Client: The target is an autophagy-related protein with this sequence: MKSSFKSEYPFEKRKAEAERISQKFQNRIPVICEKVEKSDVPDIDKRKYLVPGDLTVGQFVYVIRKRIMLPPEKAIFIFVNDTLPPTASLMSAVYQEHKDKDGFLYVTYSGENTFGSNTFQF

The starting nanobody, numbered sequentially along its chain, is: EVQLQASGGGFVQPGGSLRLSCAASGYTISDYDMGWFRQAPGKEREFVSAILDLYPPKTYYADSVKGRFTISRDNSKNTVYLQMNSLRAEDTATYYCAPDILYFDDDLDEYYGYWGQGTQVTVSS

Backbone model:
Amino acid sequence: MKSSFKSEYPFEKRKAEAERISQKFQNRIPVICEKVEKSDVPDIDKRKYLVPGDLTVGQFVYVIRKRIMLPPEKAIFIFVNDTLPPTASLMSAVYQEHKDKDGFLYVTYSGENTFGSNTFQF
Amino acid sequence: EVQLQASGGGFVQPGGSLRLSCAASGYTISDYDMGWFRQAPGKEREFVSAILDLYPPKTYYADSVKGRFTISRDNSKNTVYLQMNSLRAEDTATYYCAPDILYFDDDLDEYYGYWGQGTQVTVSS
């Protein structure tokens, strides 16, 4: 498992935490955001987020960019289940489709866009 | 240590207005997404408003205050404001400002950590 959050906490504890958040914050999405291990972008110091469901993926990318203080010339991308969600998608839609069994949405960030790789040529 | 101090509360008649301020010591407010919460006696703390540091900024309001309250930020003064108009008796509460409304420490119970002392708003005839 590549997620350090999943490695640090047993499923039952993670599930209980996500349920408590959902009861307390009705319009917030519990998100775990971690760096793709090999990416050259800065590490993130906080990985747990309560994201408004009406935020777009692109707006969430901007939040992460600010948190890691990414230089303006460097790109950053957000992945869910190894797929790059459209920037115009709502985080609530991404959550409904991709939430983990524990109730968190797991997201990774990278400086590289996999759509330009040999695997995902367009 | 970081301290958040909400101020500007007071005693006001129904229909009146107040402006709350949230000043921070020990950090720069413009580095955070900021919010306002309130707690009336015997009730749980509830969300009032938030301002996210996006371009353009994105604001959120609880349904009970939409159209009456306006959140704003002045980064040059390191301050977040809550303009409260058309106040009602049910707005009576202690108001708190909070940073980091989008993210929290690894311990979820610490997410509601130190909120500061808040400022009392009392709306009564």

Consultant: All structures and binding effects discussed here are computed, and none is an experimental measurement.

Client: What do K58R and Y111W do to the binder in the first round?

Consultant: They are expected to make little difference, so the starting design remains the running best. In CDR2, R58 keeps the lysine's salt bridge and backbone hydrogen bond to target D54 and adds contact with target L55. In CDR3, W111 only grazes target F25, as the tyrosine does. Both mutations preserve the side chain's character, which may explain the tie.

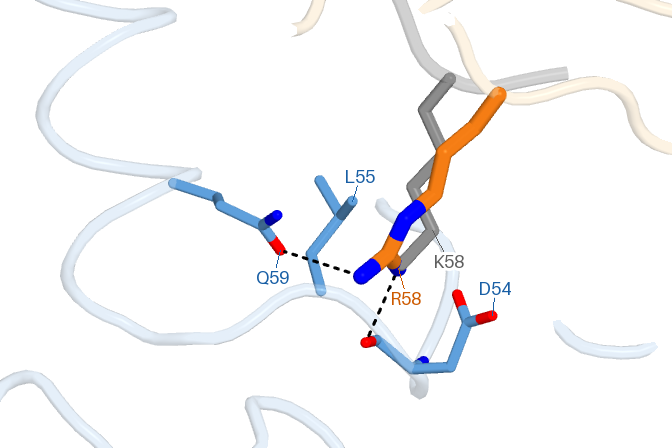
Binder K58R beside target D54, L55 and Q59, with old side chains gray, new ones orange and target residues blue. Throughout, dashed lines are the polar contacts of just the one model drawn; some don't hold up in repeat predictions, and the text doesn't count them.

Client: What about K58L with L102I?

Consultant: That pair is expected to hurt and is dropped. Leucine cannot reproduce K58's salt bridge to target D54, a plausible cost, while CDR3's L102 starts with only light contact around target L50 and V63. The variant has no reliable pose, so its new contacts are unknown.

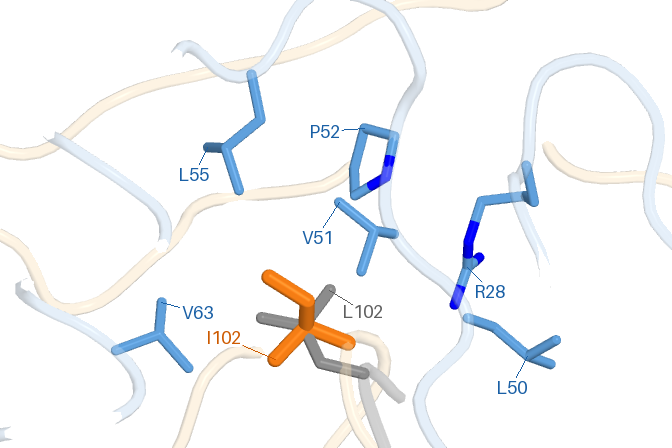
Binder L102I with target L50, V51, P52 and V63.

Client: The next round changes CDR3 with Y103A and D109G. How does it fare?

Consultant: It is expected to be a stronger binder and becomes the running best. Y103 lies against target K48 and Y49, whereas alanine sits against K46 and Y49. G109 gives up a salt bridge to target R20, but its backbone hydrogen-bonds to target E17. Elsewhere, binder D33 and D100 gain salt bridges to target K66 and R67, respectively. Smaller residues may let the loop settle better, though neither mutation can be credited alone.

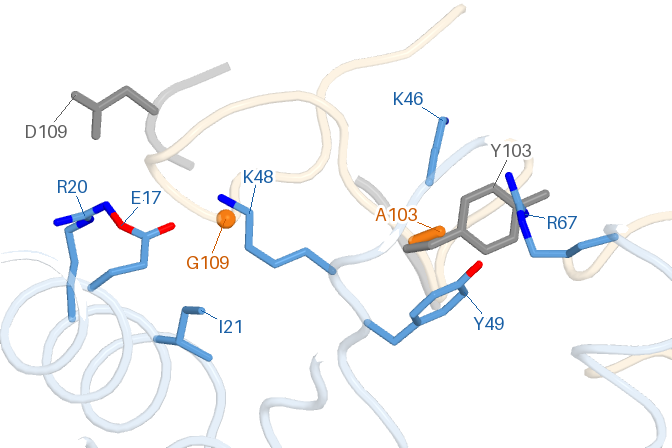
Binder Y103A and D109G with target E17, R20, K46, K48 and Y49.

Client: And A103V together with Y111W?

Consultant: The combination is computed to be unfavorable, so it is set aside. V103 keeps alanine's contacts and reaches target R67, and W111 adds target L50 to the tyrosine's contact with F25. However, binder L54 loses its packing on target Y62. Extra bulk in CDR3 may disturb how CDR2 sits.

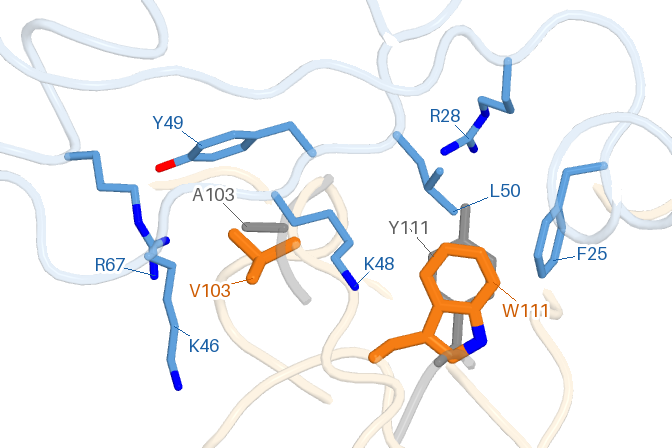
Binder A103V and Y111W with target F25, K46, Y49, L50 and R67.

Client: What comes of L54F, L102S and D106W?

Consultant: This variant is expected to be a much weaker binder and is discarded. In the running best, binder L54 rests on target Q59 and Y62, and D106 makes a backbone hydrogen bond to target K48. Binder L102 pairs backbone to backbone with target L50 and covers P52 and V63. Serine would offer that nonpolar patch little, and the aromatics may crowd their sites, but no dependable pose emerges to check this.

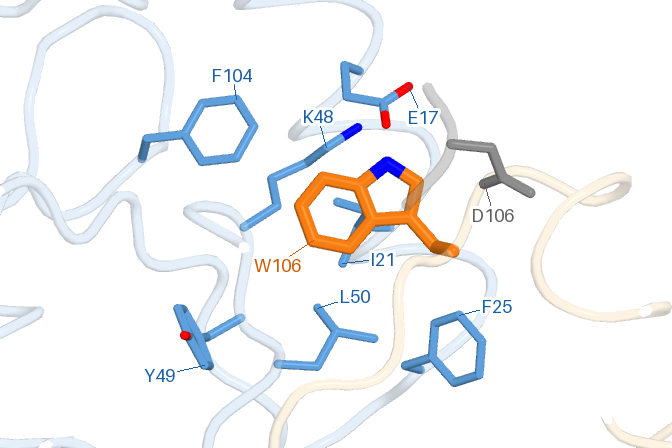
Binder D106W, with the variant laid onto the earlier design's pose, near target E17, I21, K48 and Y49.

Client: How about A103E, F104E and E110W, all in CDR3?

Consultant: They are expected to hurt badly and are not kept. E103 adds a salt bridge to target R67 but lies near the acidic target D45. E104 retains the phenylalanine's backbone bond to target K48 and contact with L50, yet brings negative charge close to target E17. Position 110 has no stable contact either way. Charge repulsion plausibly outweighs the new bridge.

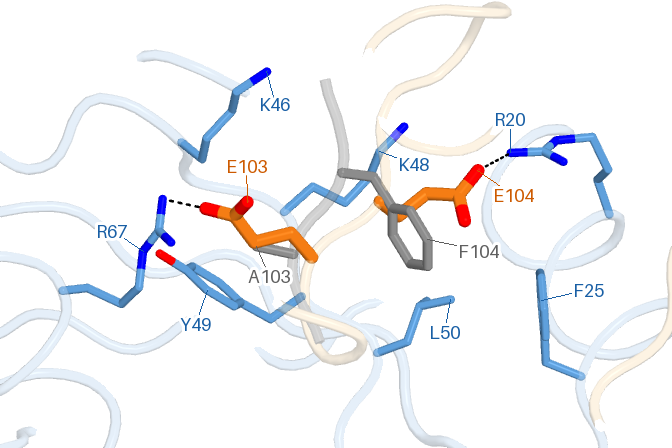
Binder F104E and A103E with target K46, K48, Y49, L50 and R67.

Client: What happens with L52V, D100G and Y111G?

Consultant: The result is computed to be unfavorable, leaving the running best in place. In CDR2, V52 loses the leucine's packing on target L55 and only skims V63. G100 trades salt bridges with target K46 and R67 for a backbone bond to R28, and G111 leaves target F25. The pose shifts, bringing binder framework F47 onto target F25 and R28 while binder D33 loses target K66. The removed side chains probably help hold the orientation.

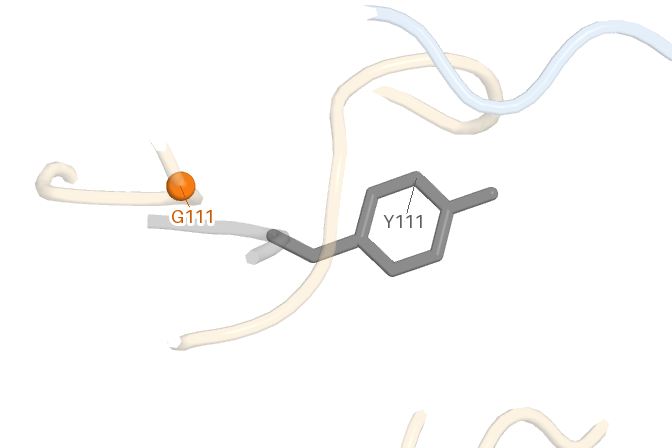
Binder Y111G, with the old binder laid onto the new pose and no target residue near enough to draw.

Client: And if the round pairs L102R with D107W?

Consultant: A far weaker binder is expected, and neither mutation stays. Arginine puts a charge where leucine covers the nonpolar target P52 and V63, a likely mismatch. CDR3's D107 only brushes target R20 and K48 beforehand, and without a trustworthy pose the tryptophan's role is unclear.

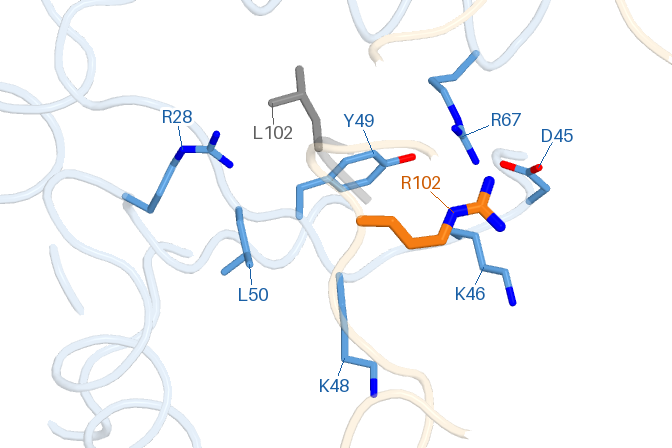
Binder L102R with target R28, K46, Y49, L50 and R67.

Client: What do L52F and D53R do in CDR2?

Consultant: They are computed to be strongly unfavorable and are dropped. Binder D53 holds target K66 through a salt bridge and a backbone hydrogen bond, so arginine would turn attraction into repulsion. Phenylalanine may also be too large where L52 meets target L55. Both ideas are inferences, since the variant cannot be placed with confidence.

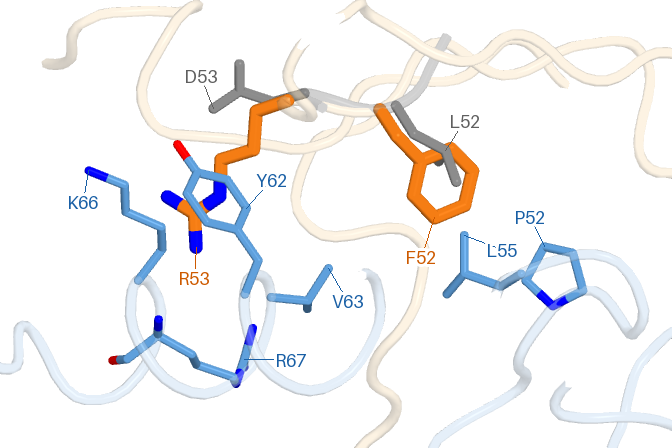
Binder D53R and L52F with target L55, Y62, V63 and K66.

Client: How do L52I, K58L and Y111A fare?

Consultant: This set is expected to hurt considerably, so the running best stands. I52 no longer packs on target L55, and A111 loses target F25. L58 forfeits both of the lysine's bonds to target D54, leaving faint contact with L55 and Q59. Binder D33's salt bridge and D53's backbone bond to target K66 also disappear, suggesting that this whole side loosens.

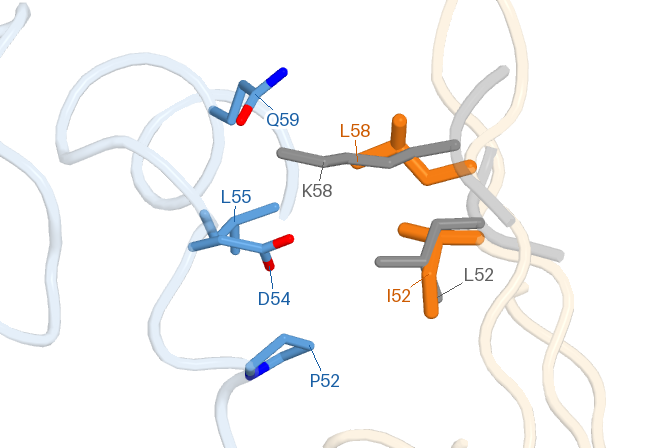
Binder K58L and L52I with target P52, D54, L55 and Q59.

Client: What about L102I with F104Y?

Consultant: Predicted binding is essentially unchanged, and the pair is not adopted. I102 preserves the leucine's contacts and adds target V51. Y104 keeps the backbone bond to target K48, hydrogen-bonds to E17 and spreads onto I21 and Y49. The contacts do not explain why these additions bring no gain. Isoleucine appears tolerated here, which points toward K58L as the trouble in the second round.

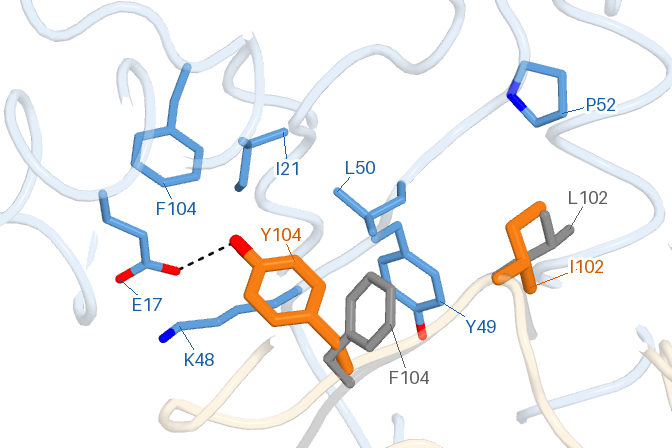
Binder F104Y and L102I with target E17, I21, K48, L50 and P52.

Client: The next round combines L52V, L102R and L108Q. What is the verdict?

Consultant: It is computed to be highly unfavorable and is set aside, with no credible pose. Binder L108, in CDR3, has only glancing contact with target E17 and K48 beforehand. The likelier costs are shortening L52 beside target L55 and again placing a charge against target P52 and V63.

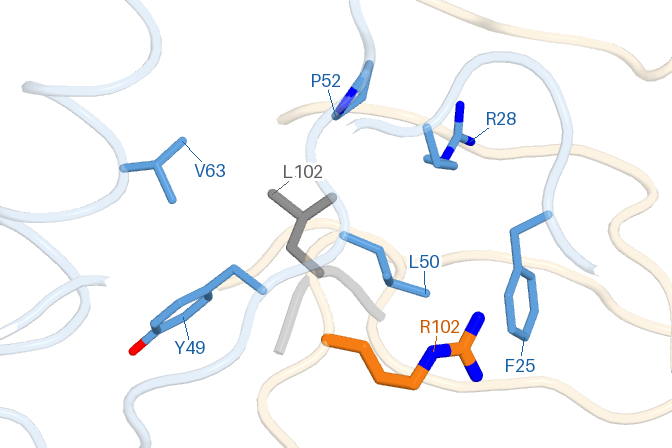
Binder L102R with target R28, L50, P52 and V63.

Client: And Y32D, F104L and D105T?

Consultant: Together they are expected to help, giving a new running best. L104 keeps the backbone bond to target K48 and packing on L50, and now packs on K48 too. T105 exchanges a salt bridge with target K46 for a backbone hydrogen bond to K48, while binder Y112 comes to rest on target K46. Position 32, in CDR1, has no lasting contact before or after. A closer fit along the target's strand may be responsible, but the individual contributions are unresolved.

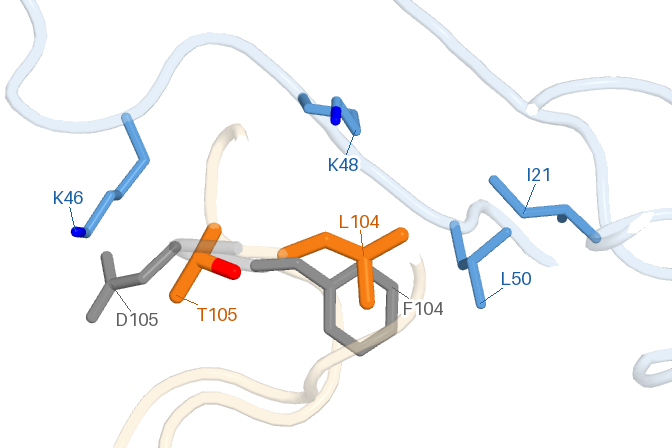
Binder F104L and D105T with target I21, K46, K48 and L50.

Client: What follows from Y55P and Y112Q?

Consultant: The variant is expected to be a stronger binder, and both mutations carry forward. In CDR2, P55 packs on target Y62, where the tyrosine has no consistent contact, and proline may also stiffen the loop. Q112 lets go of target K46, and CDR3 rearranges: binder A103 gains a backbone bond to that lysine, and binder D107 reaches target F5, though near the acidic E8. Binder L104 loses its contacts with target K48 and L50, so these seem dispensable in this arrangement.

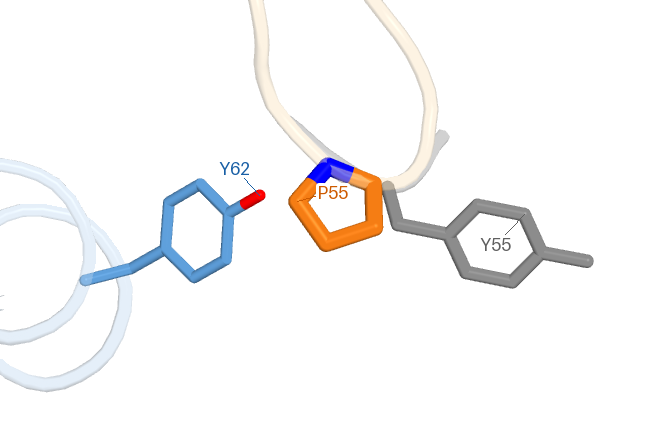
Binder Y55P with target Y62.

Client: How does D100Y with Y114F turn out?

Consultant: It is expected to hurt severely and is not retained. Y100 lies against target R28 instead of forming salt bridges with K46 and R67. Binder L104 regains its contacts, but binder A103 and D106 lose backbone bonds to target K46 and K48. Position 114, also in CDR3, makes no steady contact with either residue, so losing the aspartate is the likelier cause, consistent with the D100G round.

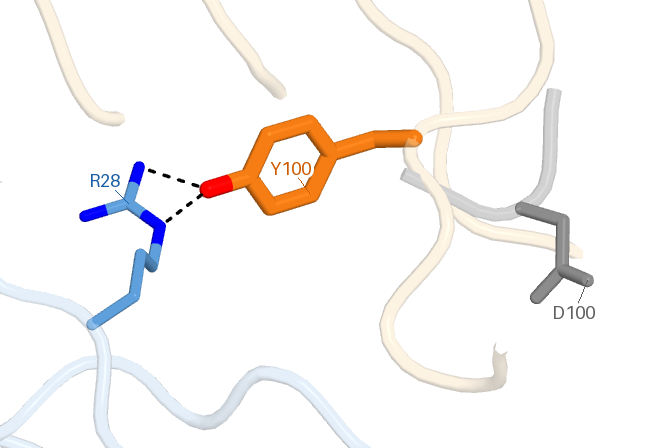
Binder D100Y, with the old binder laid onto the new pose, beside target R28.

Client: What about L102F and L108N?

Consultant: A weaker binder is expected, so the running best holds. F102 keeps the leucine's contacts and adds target L55. N108 gives up packing on target Y9, K13 and E17 for a backbone bond to R20. Binder D107 also loses hydrogen bonds to target Y9 and K48. The larger ring or the lost nonpolar contact could be unsettling the loop.

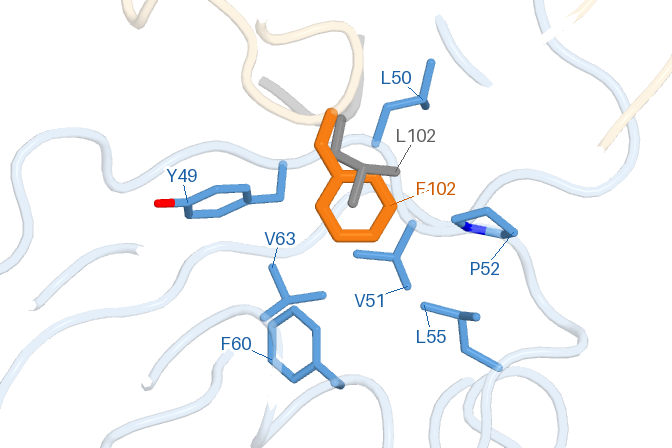
Binder L102F with target L50, V51, P52, L55 and V63.

Client: Which design is best overall, and what does this target want?

Consultant: The best carries Y32D, Y55P, Y103A, F104L, D105T, D109G and Y112Q. It is expected to be a much stronger binder than the start, with a confidently modelled interface. Its sequence is: EVQLQASGGGFVQPGGSLRLSCAASGYTISDDDMGWFRQAPGKEREFVSAILDLPPPKTYYADSVKGRFTISRDNSKNTVYLQMNSLRAEDTATYYCAPDILALTDDLGEYQGYWGQGTQVTVSS

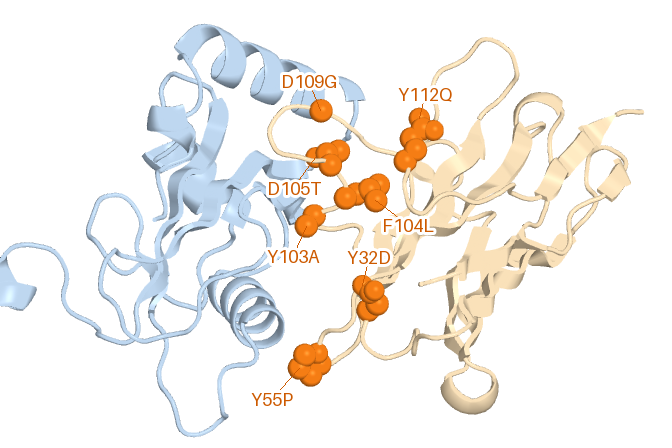
The final complex, with the target pale blue, the binder pale orange and side chains differing from the start as orange spheres.

The predictions favor a CDR3 that hydrogen-bonds along the target's K46 to L50 stretch. On the binder, they favor leucine or a similar aliphatic residue at 102 against target P52 and V63, a small residue at 103, and leucine at 108 against target Y9, K13 and E17. In CDR2, they favor L52 on target L55, with L54 and P55 on target Y62.

Matched charges surround this packing: binder D33 and D53 face target K66, binder D100 bridges target K46 and R67, and lysine or arginine at binder 58 meets target D54, as does framework Y60.

The predictions disfavor removing or reversing those charges, replacing L52, putting polar or charged side chains at 102, and placing glutamates at 103 and 104. Extra contacts alone do not ensure a gain, and because the mutations come in groups, each position's preference remains an inference.